Researcher: The target is an archaeal protein containing a cyclophilin TM1367-like domain, and our sequence may cover just one domain of it. The site combines a strand and its adjoining loops with a helical region.

Target sequence: MFKFCVEVQSMTKKENEQNVAPGKEFVFKLPSGIVVGKAKNLREFKEIVKVAPLDSVVYHAKGKHFGAWLKMLGQPQLASELGRLQINDDAIARTLVLRAVSK

Starting nanobody: EVQLVESGGGLVQPGGSLRLSCVGSGRSISDYDMGWYRQAPGQEPEFLARIWTTGSTYYADSVKGRFTISRDLAKSTVYLQMDYLKPEDTAVYYCNADAGFSPESAWGQGTQVTVSS

Computed backbone of the complex, before any changes:
């Protein structure tokens, strides 16, 4: 009984900190292509979204890059949430992305 | 791997127009965020325009209203329509394919645009 609970917690925790393969990191970019951050797992991804330049967050959100990477990471529900975002006001893009990826 | 070949550069008078083409092969350009950059001698490369896999577009302030990026997926081609050209638009223009969140990108060889009387 408690093994099921531990297994569920372990899977969730492990997925949040499970690294992608080398070379598969999420590379945060400005629209110009300048790199402003890299995330190798879900935890780092969430932290970088909090602090990255707003232009980078908007760029990746409008390009649907977040969902594609989260799907690769094994997070299909989060990927779906990000894929449905409509960024009608760039100023709130970070807030919308953070709400979608936060539990 | 996508391979890119630019064309359509040349000599044009100030105020004129020019349309650049970028043909992709090897892989579908529909899988990439396509873009245009330029570099003049002695300058850093300058980002100009992006068209995302979704078809949405983005422009640098320096070219808004004068340049238009578009694509024809059936022809595996991305275009840059350049209007109201000025001497400061003189540069080598490069097509770029960006894999979004990946560090991998592909570049064409460039095409020279010269705006002069």

Numbering runs sequentially along each chain. How do the two meet?

Modeller: All structures and binding effects here come from prediction, not from laboratory measurement. In CDR3, the binder's F101 lies against the target's F26, H65, A68, W69 and M72, and pairs backbone to backbone with V27. Nearby, D98 forms a salt bridge with target K29. The binder's D33 hydrogen-bonds to H65, its W52 rests on Y59, K62 and G63, and its framework residues Y37 and F47 meet the target's P31–S32 loop.

Researcher: What happens in the first trial, D33Y with F101K?

Modeller: Predicted binding is far weaker. The variant has no reliable placement, so its contacts can't be read. It gives up the hydrogen-bonding aspartate and puts a charge where a ring filled a largely hydrophobic patch. Either mutation could be responsible.

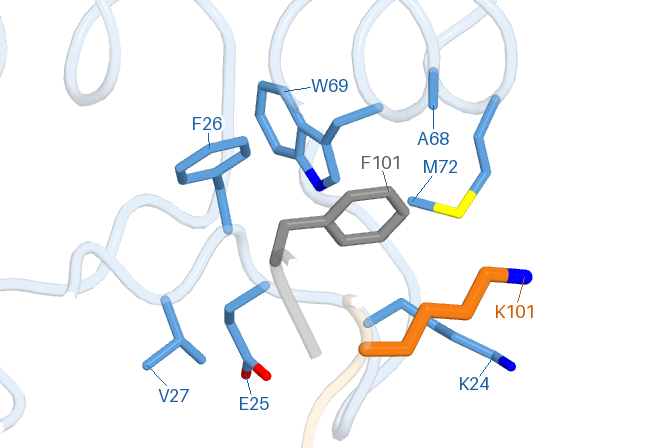
F101K overlaid on the earlier design's pose near target F26, W69 and M72, with the old side chain gray, the new one orange and target residues blue. The close-ups each come from a single predicted structure, whose polar contacts are dashed; the discussion ignores those that don't recur across predictions.

Researcher: And S56Y with D98F, again from the start?

Modeller: The pair is computed to be favorable and becomes the best design so far. In CDR2, S56 had no consistent partner, whereas Y56 leans on target K62. F98 trades the K29 salt bridge for contact with the target's S32 and G33, and binder D33 gains a hydrogen bond to Y59. Added packing may outweigh the lost charge pair, but neither mutation can be credited alone.

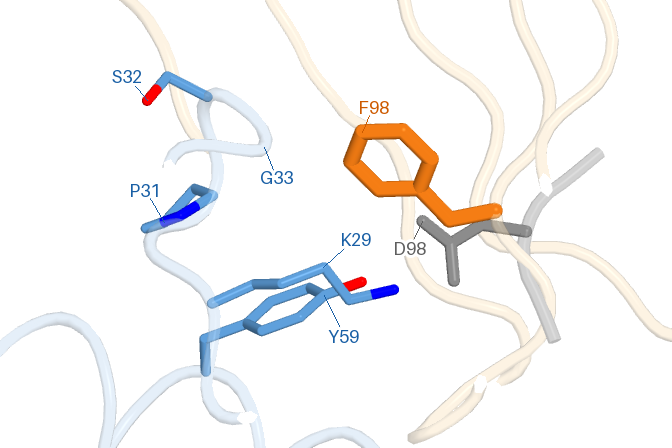
D98F with target K29, S32 and G33.

Researcher: Building on that, what about P103A in CDR3?

Modeller: It is predicted to bind better, so it carries forward. Proline sat against target V27, which alanine hardly reaches. The contacts don't explain the gain, though removing proline's rigid ring might let the loop settle more easily.

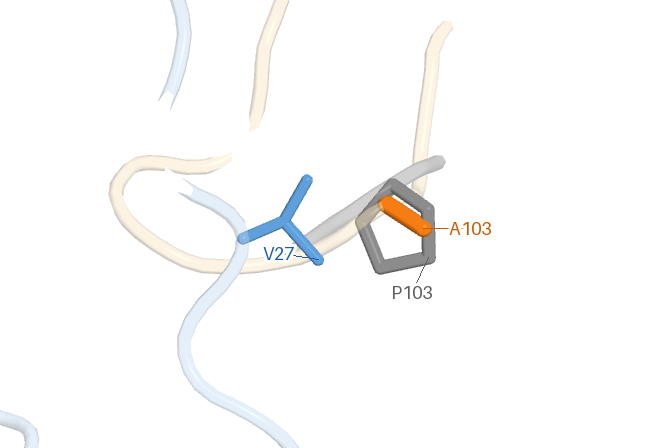
P103A beside target V27.

Researcher: Suppose we add G100N and F101N.

Modeller: That is a large predicted loss. N100 touches target H65 in place of glycine's backbone hydrogen bond to K29. N101 keeps F26 and the V27 pairing but loses A68, W69 and M72. A small polar amide seems ill suited to that patch, although the mutations aren't separated here.

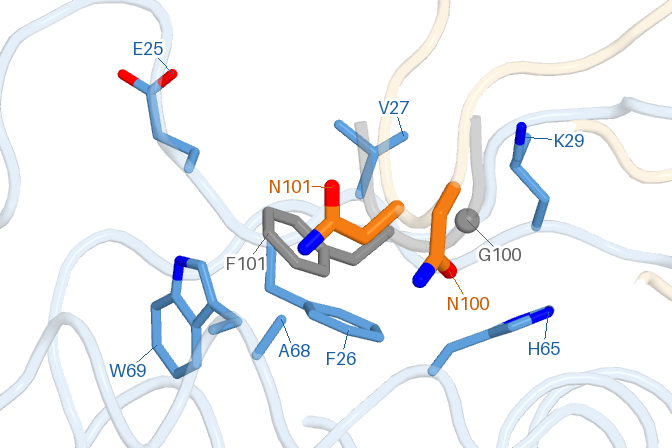
G100N and F101N among target F26, K29, H65 and W69.

Researcher: How does W52L fare in CDR2?

Modeller: Predicted affinity is higher, making this the best design so far. Tryptophan touched the target's P31, Y59, K62 and G63 and hydrogen-bonded to the Y59 backbone. Leucine keeps only the packing on Y59 and K62, but the binder's R50 and Y58 now reach Y59 too. The smaller side chain may make room for its neighbours.

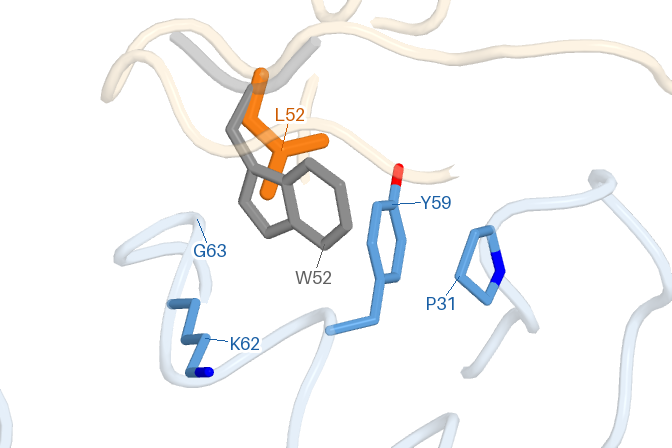
W52L with target P31, Y59, K62 and G63.

Researcher: With L52 in place, what does F101L do?

Modeller: It is predicted to bind much worse. Leucine holds the target's F26, W69 and V27 but lets go of A68 and M72, and binder G100 loses its bond to K29. Being hydrophobic is apparently not enough here, and the patch seems to need a broad ring.

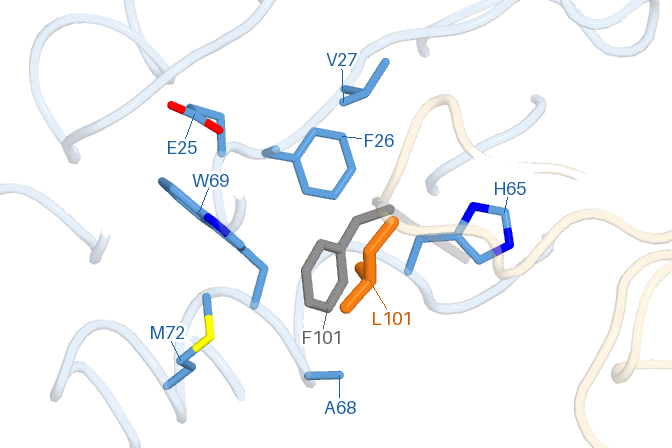
F101L facing target F26, A68, W69 and M72.

Researcher: Take R50I together with G100L.

Modeller: They are computed to be highly unfavorable. R50, in CDR2, hydrogen-bonded to the target's P31 backbone and lay against Y59, while isoleucine only grazes both. L100 exchanges the K29 bond for contact with H65, and binder F98 comes away from K29 and G33. This trial alone can't assign the blame.

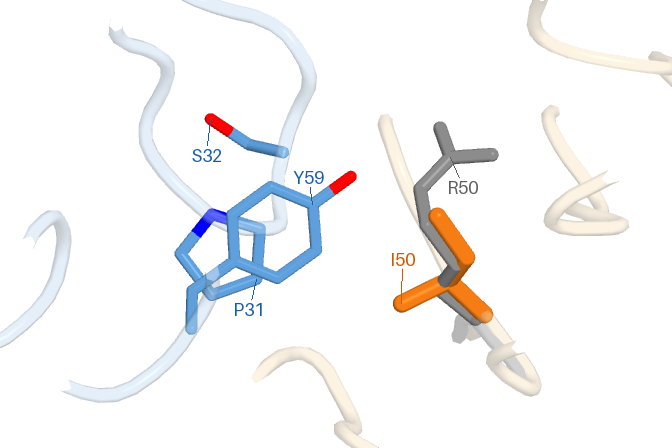
R50I near target P31, S32 and Y59.

Researcher: What comes of Y58V with F98L?

Modeller: Predicted binding is about the same, so neither is adopted. The binder's new valine keeps target P31 but loses Y59. F98, which by now rests on K29 and G33, keeps only K29 as leucine. New contacts, including a backbone hydrogen bond from binder A99 to K29, may compensate.

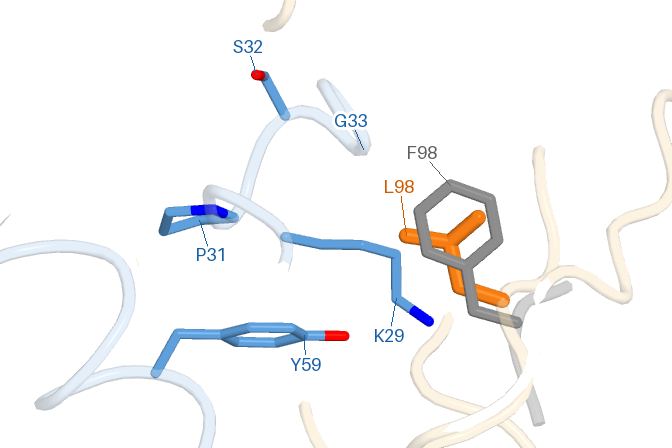
F98L with target K29, S32 and G33.

Researcher: And G100L by itself?

Modeller: There is no clear predicted change, and glycine stays. The backbone hydrogen bond moves from target K29 to H65, which leucine also packs against, so the exchange looks even. That points to R50I as the likely source of the predicted loss when the two were combined.

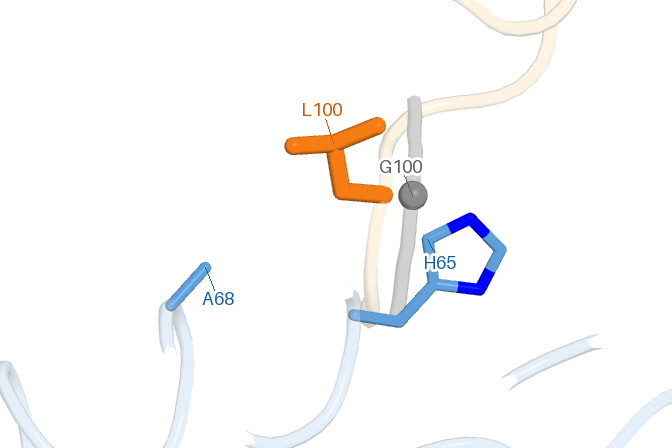
G100L beside target H65 and A68.

Researcher: What about Y56N plus F101V?

Modeller: Predicted affinity is far lower. N56 touches target K62 just as tyrosine did. V101 retains F26 and the V27 pairing and picks up H65, but no longer reaches A68, W69 or M72. Given the F101L result, the missing ring is the likelier cause.

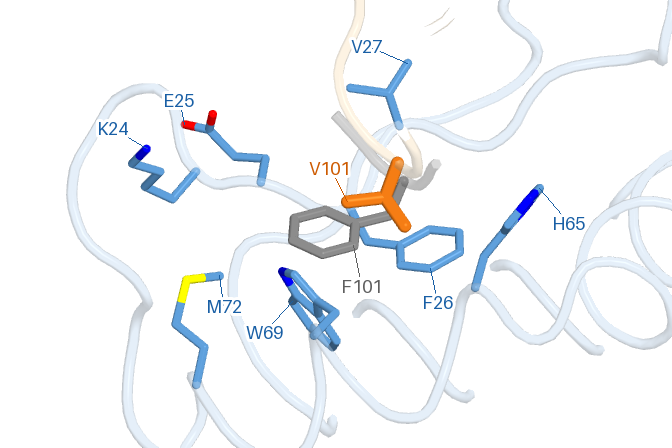
F101V near target F26, H65, W69 and M72.

Researcher: Turning to CDR1, how does D33S do?

Modeller: It gives a predicted loss. Aspartate hydrogen-bonded to both Y59 and H65 on the target, while serine reaches only Y59. Binder T54 also slips off K64. The branched carboxylate seems able to bridge a gap that a short hydroxyl cannot.

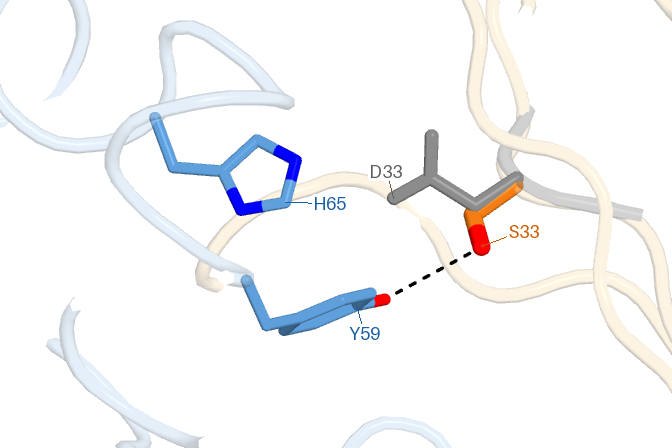
D33S with target Y59 and H65.

Researcher: And T54S, in CDR2?

Modeller: Predicted binding is weaker. Serine preserves the hydrogen bond to the target's K62 backbone but loses the packing on G63 and K64. The two side chains differ only by a methyl group, which presumably supplies that fit.

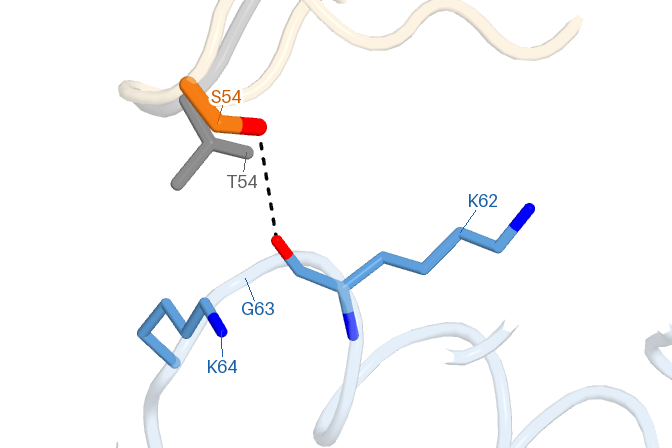
T54S beside target K62, G63 and K64.

Researcher: What does D33H give?

Modeller: A large predicted loss, with no trustworthy binding arrangement to inspect. Histidine can form hydrogen bonds, but it is bulkier than aspartate and lacks its negative charge, so it may fit poorly between the target's Y59 and H65.

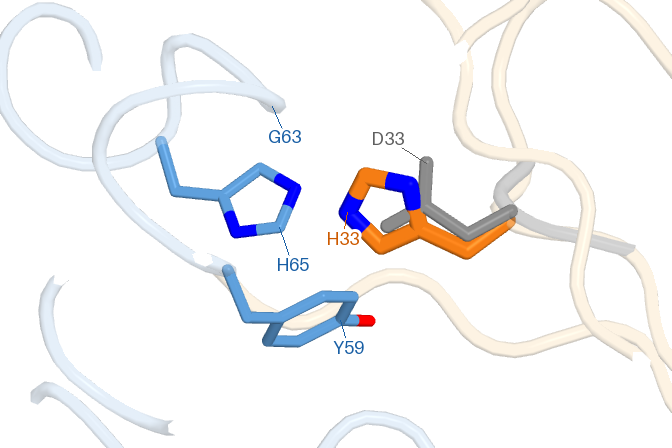
D33H overlaid on the earlier design's pose, near target Y59, G63 and H65.

Researcher: How about F101W?

Modeller: Predicted affinity is essentially unchanged, and phenylalanine stays. Tryptophan keeps the target's F26, A68, W69 and M72 and the V27 pairing, and extends to K24 and E25. This supports the need for an aromatic ring, though the extra reach brings no evident benefit.

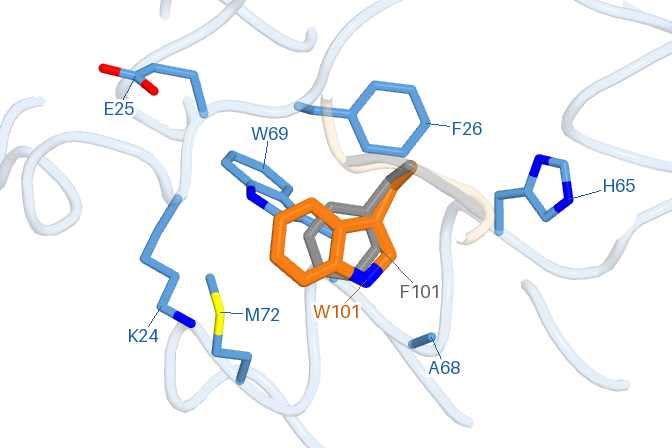
F101W among target K24, E25, F26, W69 and M72.

Researcher: Now Y58V on its own?

Modeller: It is computed to be neutral and isn't kept. Valine still meets target P31 but gives up Y59, while binder L52 gains G63. The tyrosine ring looks dispensable here.

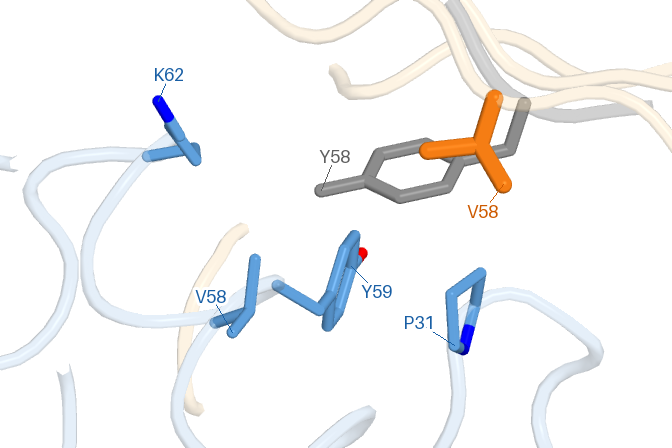
Binder mutation Y58V with the target's P31, V58 and Y59.

Researcher: What happens with R50Y?

Modeller: The variant is predicted to bind far worse. Tyrosine packs against the target's P31 and Y59, but arginine's hydrogen bond to the P31 backbone is gone. Packing apparently can't replace a long, flexible donor reaching that carbonyl.

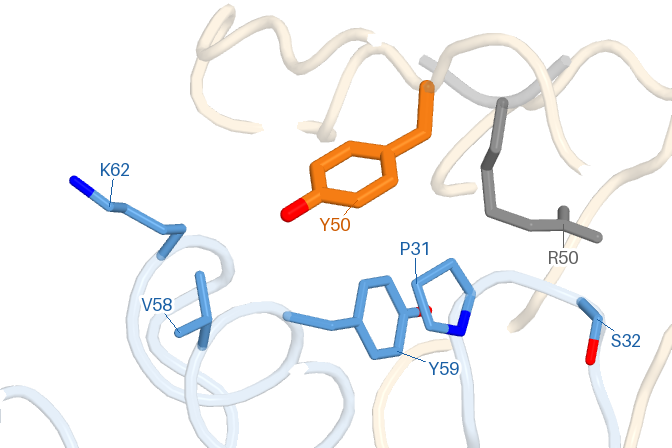
R50Y near target P31, S32 and Y59.

Researcher: And Y56Q combined with Y58P?

Modeller: Predicted binding holds about level, so the best design so far stands. Glutamine takes over the contact with target K62, and proline keeps P31 while losing Y59. Both binder positions appear tolerant, at least in this combination.

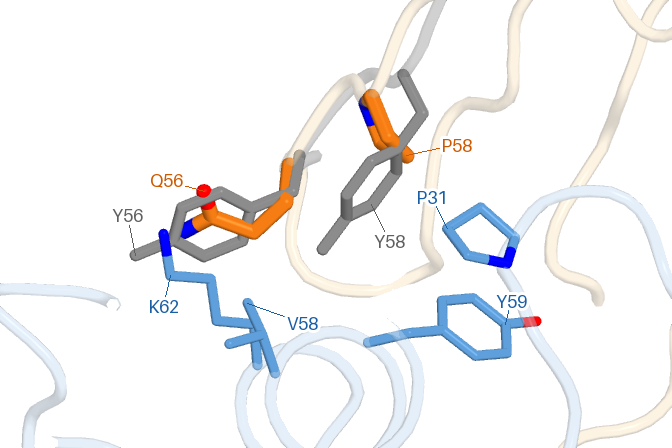
Y56Q and Y58P with target P31, Y59 and K62.

Researcher: What is the result for R50F?

Modeller: It is computed to be strongly unfavorable. Like tyrosine, phenylalanine lies against the target's P31 and Y59 without the backbone hydrogen bond, and binder F98 loses K29. Every replacement tried here lacks that bond, which suggests it matters, although arginine's charge may contribute too.

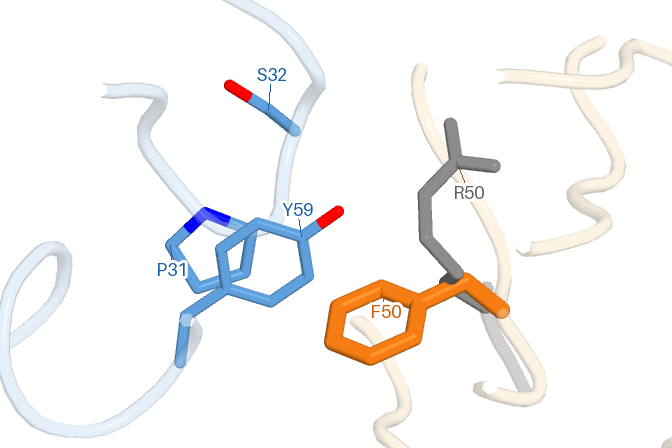
R50F beside target P31, S32 and Y59.

Researcher: How do G100R and F101W do together?

Modeller: Predicted affinity is lower. W101 makes the same contacts as it did alone. R100 trades the bond to target K29 for packing and a backbone bond with H65, and binder L52 loses K62. The neutral G100L showed those same shifts, so contacts don't explain the drop. Arginine's charge near the target's lysines, or the two bulky residues together, might.

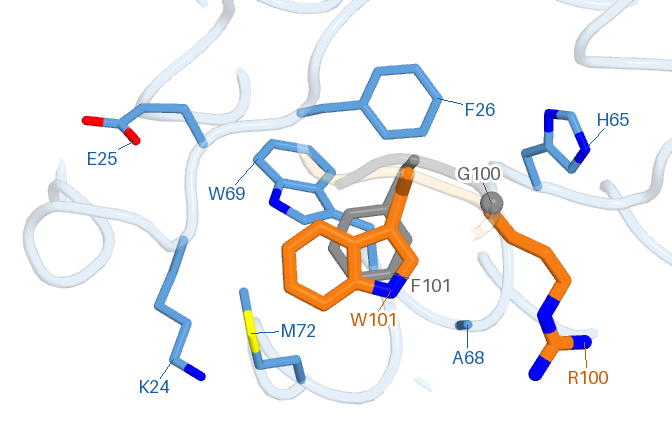
G100R and F101W with target F26, H65, W69 and M72.

Researcher: Which design is best overall, and what does this target want?

Modeller: The best carries W52L, S56Y, D98F and P103A. It is predicted to bind far better than the start, and its modelled interface is confident.

Final sequence: EVQLVESGGGLVQPGGSLRLSCVGSGRSISDYDMGWYRQAPGQEPEFLARILTTGYTYYADSVKGRFTISRDLAKSTVYLQMDYLKPEDTAVYYCNAFAGFSAESAWGQGTQVTVSS

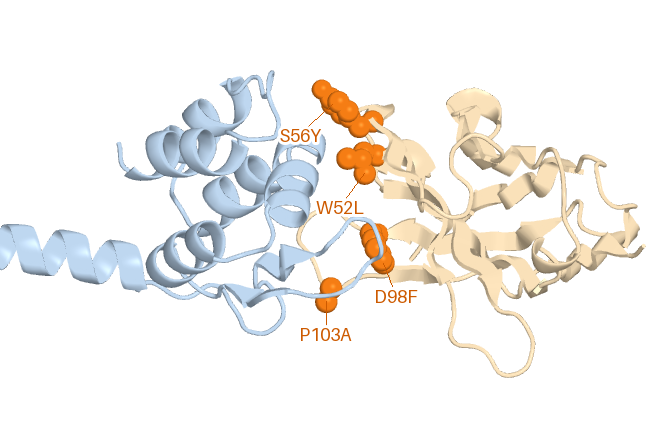
The final complex, with the target pale blue, the binder pale orange and side chains that differ from the start as orange spheres.

The predictions favor an aromatic residue, phenylalanine or tryptophan, at binder position 101, covering the target's F26, A68, W69 and M72 while its backbone pairs with V27. They also favor specific polar anchors on the binder: R50 reaching the target's P31 backbone, D33 bridging Y59 and H65, and T54 bonding to the K62 backbone with its methyl group intact.

Around those, they prefer leucine to tryptophan at binder position 52 and alanine to proline at 103. Y56 and F98 are favorable as a pair, but these positions and 58 accept some substitution, and 100 tolerates leucine. The predictions argue against smaller or polar residues at 101, hydrophobic or aromatic replacements for R50, shortening or enlarging D33, and arginine at 100 beside tryptophan at 101.